User: The target is an ImmA/IrrE family metallo-endopeptidase from Lacticaseibacillus.

Target sequence: MIDPKDDVPRTAQEWAFFMKFRYGTADPWKLVEILDIDLMWSNALGKDKLGRTGFLPDDKPFIILSSAIRDSPLRTRVLAHELGHAVMQNGVAAYYRTADHGYSKSEQQAESFCLTLLTELYNEETGHLPETIGDLQTMYGI

Starting minibinder: RRTLEDIELNEGSLNLIFQMAREYKENGGKLSEEDEEEYKEELKKEMSDEDVEIIIDYFFKNR

All structures and effects on binding here are computed, not measured.

Does the binder's R1M/K25V variant bind more tightly or more loosely than the starting design?

Reply: More tightly, by prediction, so it becomes the reference. In the first helix, binder Lys25 touches target Pro57, while Val25 also reaches Leu56, plausibly a better match for this nonpolar patch. Position 1 makes no lasting contact either way, though neither edit is tested alone.

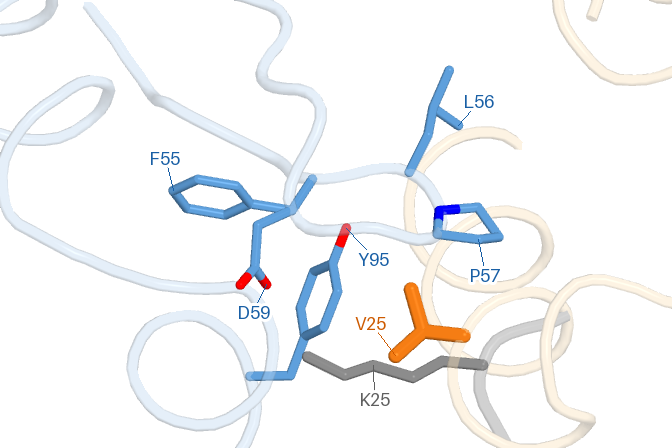
K25V near target Leu56 and Pro57, with the old side chain gray, the new one orange and target residues blue. Each close-up shows one of several predicted models, with close polar atoms joined by dashes; the text follows the consensus of the predictions, so the two can differ.

User: Is E5R/L14R/E26K predicted to bind more strongly?

Reply: No, far more weakly, and it cannot be placed reliably. In the reference, binder Leu14 rests against target Ala44, Leu45 and Ile64, binder Glu26 hydrogen-bonds to target Tyr96, and binder Glu5 only grazes the surface. Arginine may suit the nonpolar patch poorly, but any of these charge changes could contribute.

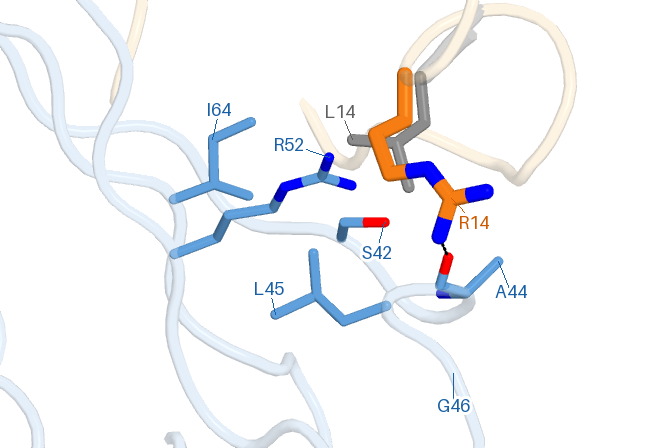
L14R near target Ala44, Leu45, Arg52 and Ile64.

User: Does Y24L show enhanced affinity over the reference?

Reply: Yes, predicted affinity is greatly enhanced, and the edit is kept. Tyrosine and leucine at this first-helix position both lie against target Pro57, so the contacts do not explain the gain.

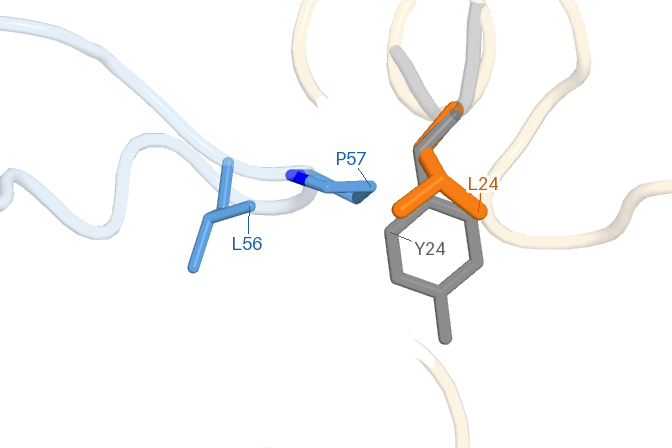
Y24L beside target Leu56 and Pro57.

User: State how Q19D/K61G alters the interaction.

Reply: The modelled interaction is essentially unaltered, and the reference stays. Neither position, in the first helix or the tail, steadily touches the target before or after.

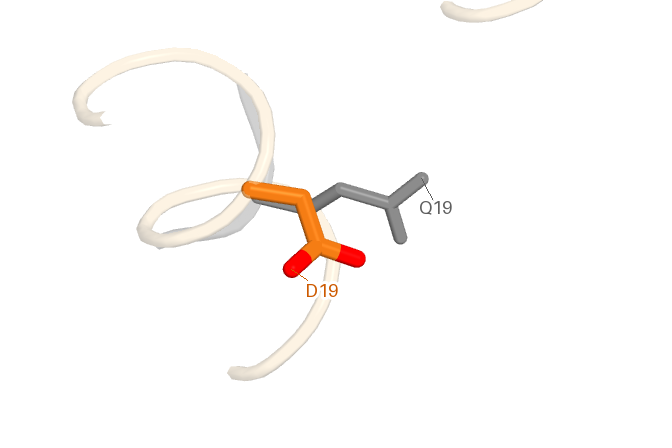
Q19D, with no target residue close enough to draw.

User: Does L4M/N10S bind more tightly or more loosely?

Reply: Much more loosely, by prediction. In the binder's opening loop, Leu4 contacts target Asp38 and Met40, whereas methionine keeps only Met40. Position 10 stays marginal, but binder Leu9 loses its backbone hydrogen bond to target Asn43. The loop may sit less well, despite gaining contacts elsewhere.

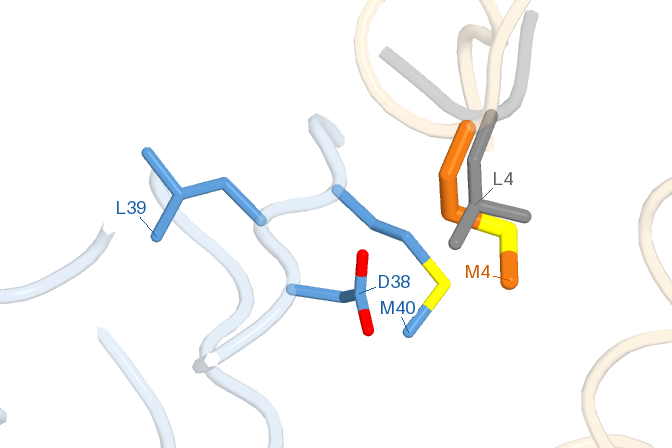
L4M beside target Asp38, Leu39 and Met40.

User: Is A21S predicted to bind more strongly?

Reply: No, it appears comparable and is not kept. Serine preserves this helix position's contact with target Phe62 and adds hydrogen bonds to Tyr95 and the Phe55 backbone. These may only repay the cost of taking a hydroxyl out of water.

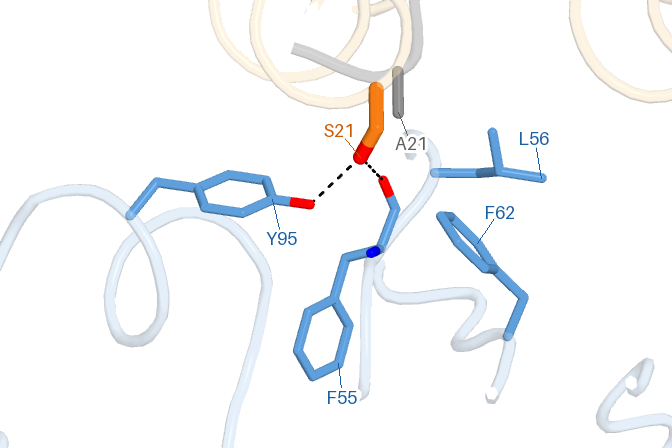
A21S among target Phe55, Phe62 and Tyr95.

User: Does L4W/E8D/L14Q show enhanced affinity?

Reply: No, predicted affinity is sharply diminished, with no dependable placement. Tryptophan may crowd binder Leu4's place on target Asp38 and Met40. Aspartate may be too short for binder Glu8's hydrogen bonds to target Asn43 and Ser67, and glutamine makes position 14 polar. The effects cannot be separated.

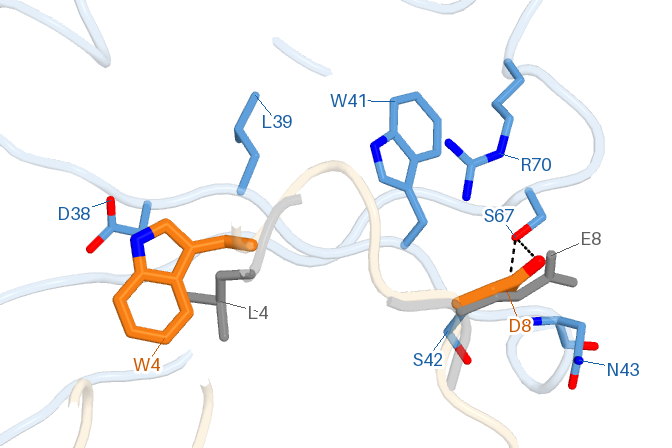
E8D and L4W near target Asp38, Asn43, Ser67 and Arg70.

User: State how N10H/Y58N alters the interaction.

Reply: The computed interaction is diminished. In the third helix, binder Asn58 keeps tyrosine's hydrogen bond to target Asp38 but loses its packing against Asp38 and Leu56. Binder His10 gains a hydrogen bond to target Asn43, so the missing ring is a plausible, unproven cause.

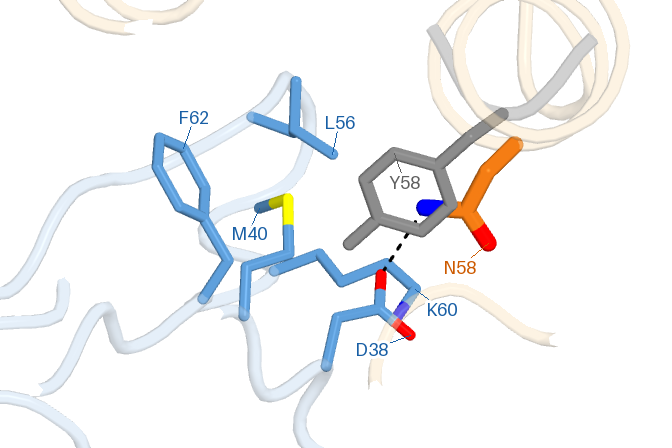
Y58N near target Asp38 and Leu56.

User: Does L14A/E36Q/E41Q bind more tightly or more loosely?

Reply: More tightly, by prediction, and it becomes the reference. Binder Ala14 gives up most of leucine's packing, while binder Leu9 gains target Trp41 and Ile64. Binder Glu8 trades target Ser42 and Asn43 for a salt bridge to Arg70. A smaller residue may let the loop settle differently, though the second-helix glutamines, which make no steady contact, could contribute by removing negative charge.

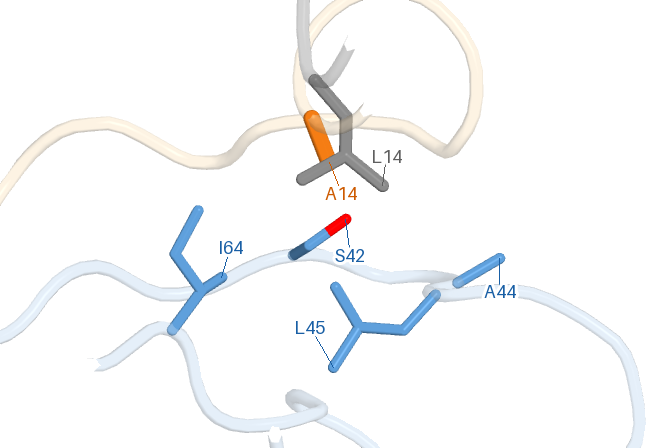
L14A near target Ala44, Leu45 and Ile64.

User: Is L9T/E11D/F18M predicted to bind more strongly?

Reply: No, far more weakly, and no convincing complex emerges. The edits replace binder Leu9, which lies on target Met40, Trp41, Ser42 and Ile64; binder Glu11, on target Ala44; and binder Phe18, on target Arg52, Gly54, Phe62 and Ile64. Too much central packing is probably disturbed.

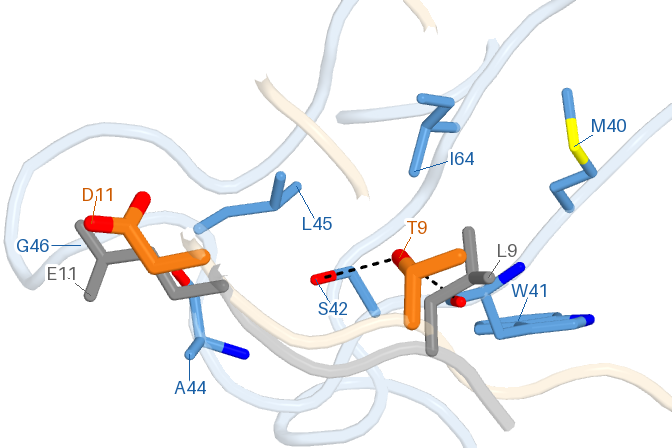
L9T and E11D near target Met40, Trp41, Ala44 and Ile64.

User: Does L4M/L9T show enhanced affinity?

Reply: No, expected affinity is greatly diminished. Binder Thr9 keeps the backbone pairing with target Trp41 and Asn43 and adds hydrogen bonds, but loses packing against Met40, Trp41 and Ile64. Polar bonds seem a poor substitute here. However, binder Met4 again loses target Asp38 and may share the blame.

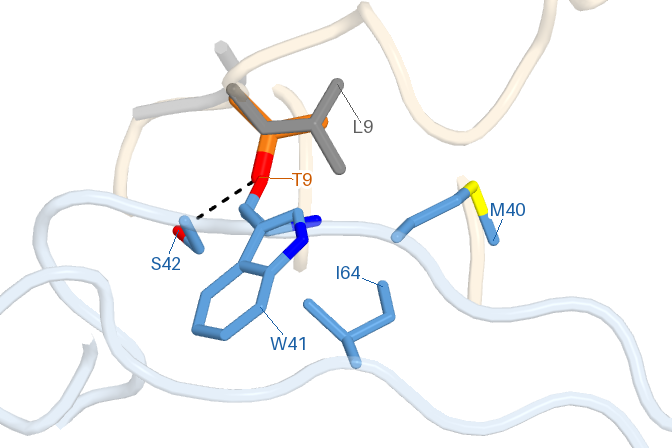
L9T beside target Met40, Trp41, Ser42 and Ile64.

User: State how A14Y/G29V alters the interaction.

Reply: The modelled interaction is diminished. Binder Tyr14 contacts target Ala44, Leu45 and Ile64 and hydrogen-bonds to Arg52, yet binder Leu9 loses target Trp41 and Ile64. This suggests that bulk at 14 competes with the loop. Binder position 29 only brushes target Pro57 either way, though losing glycine could also matter.

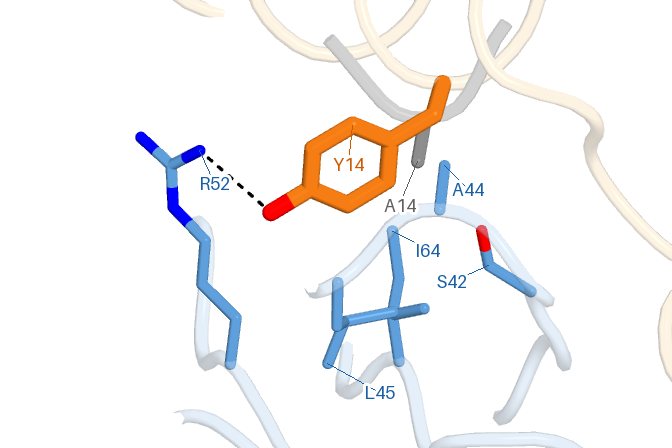
A14Y among target Ala44, Leu45, Arg52 and Ile64.

User: Does F18L bind more tightly or more loosely?

Reply: Neither; it is predicted to bind about as well, and Phe18 stays. Leucine loses target Gly54 but still covers Arg52, Phe62 and Ile64, so this helix position apparently does not require an aromatic ring.

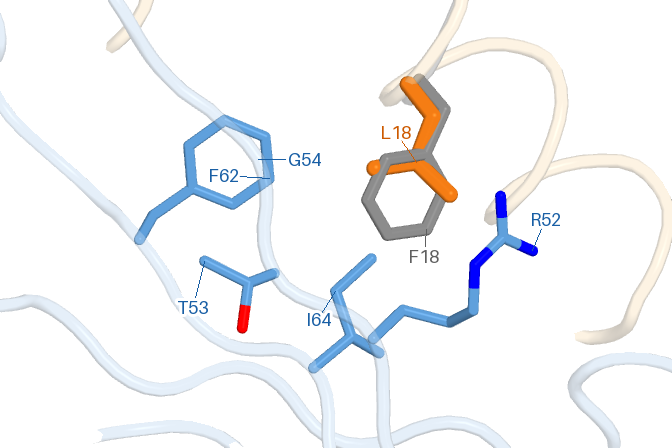
F18L near target Arg52, Gly54, Phe62 and Ile64.

User: Is E8L predicted to bind more strongly?

Reply: No, far more weakly, and its placement is uncertain. Binder Glu8 hydrogen-bonds to target Ser67 and forms a salt bridge with Arg70. Leucine can do neither, which likely explains the loss.

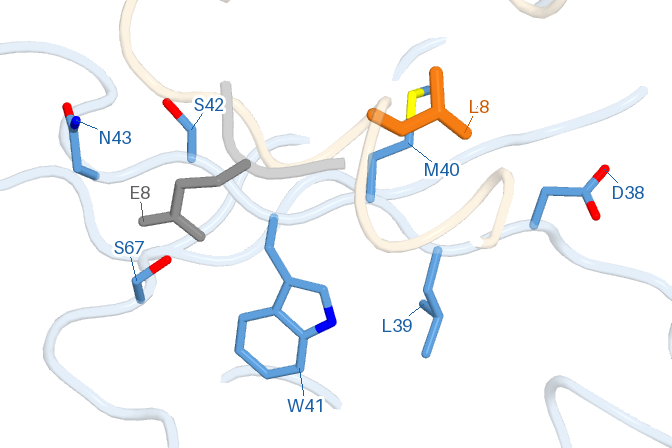
E8L laid onto the earlier design's pose, near target Ser42, Asn43 and Ser67.

User: Does N10L/R63I show enhanced affinity?

Reply: No, computed affinity falls steeply. Binder position 10 loses a backbone hydrogen bond with target Ser42, leaving leucine skimming the surface, and the binder's last residue loses its contact with target Pro57. Either loss could matter.

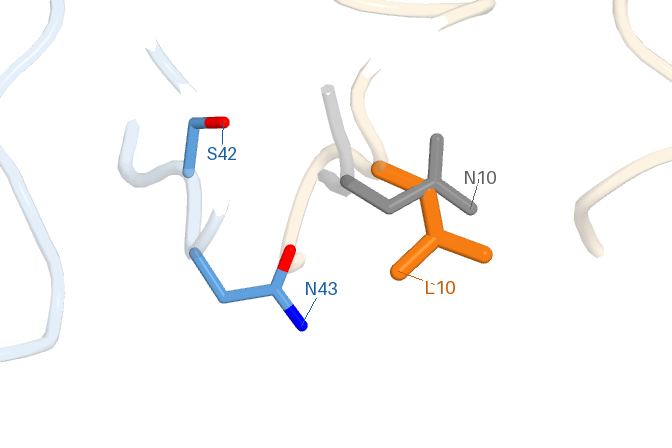
N10L beside target Ser42 and Asn43.

User: State how E5I alters the interaction.

Reply: The predicted interaction is greatly diminished. Binder Glu5 rests against target Leu39, which isoleucine hardly reaches. Binder Leu9, Asn10 and Glu11 also lose contacts with target Trp41, Ser42 and Ala44, respectively, suggesting that the edit unsettles the whole loop.

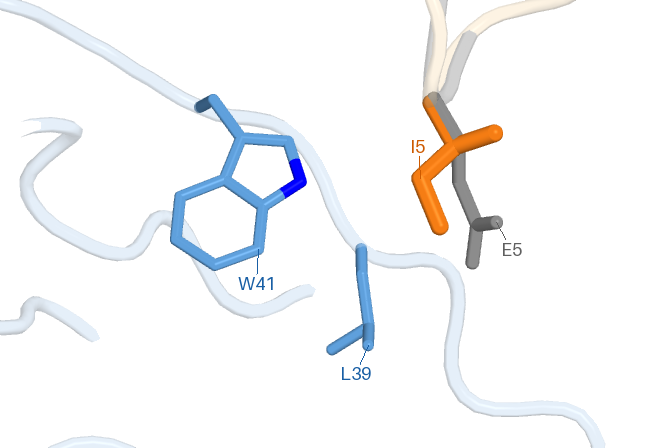
E5I beside target Leu39 and Trp41.

User: Which design is best overall, and what does this target want?

Reply: The best carries R1M/L14A/Y24L/K25V/E36Q/E41Q. It is predicted to bind far better than the start, with a confidently modelled interface.

Final sequence: MRTLEDIELNEGSANLIFQMARELVENGGKLSEEDQEEYKQELKKEMSDEDVEIIIDYFFKNR

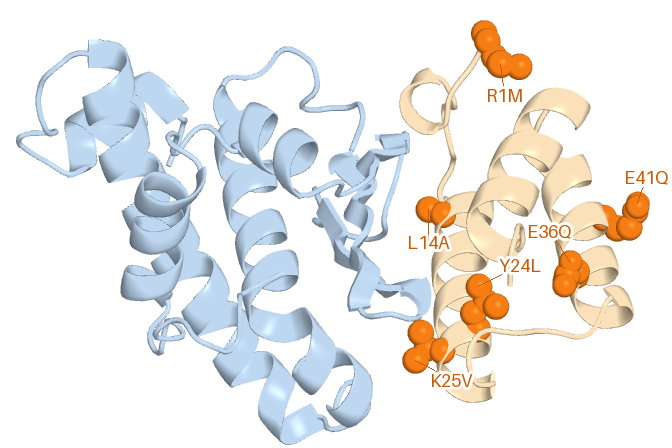
The final complex, with the target pale blue, the binder pale orange and side chains that differ from the start as orange spheres.

The predictions favor an opening loop that pairs its backbone with target Trp41 and Asn43. Within that loop, they favor Leu4 and Leu9 for packing around target Met40, Glu5 against target Leu39, Glu8 toward target Ser67 and Arg70, and Asn10 beside target Ser42.

On the helices, they favor phenylalanine or leucine at 18 over target Phe62 and Ile64, aliphatic Leu24 and Val25 by target Pro57, and probably a small residue at 14 and tyrosine at 58 against target Asp38 and Leu56.

They disfavor replacing the loop's glutamates with hydrophobic residues and, less certainly because those edits come in combinations, bulk at 14 or trading packing at 9 and 58 for small polar side chains.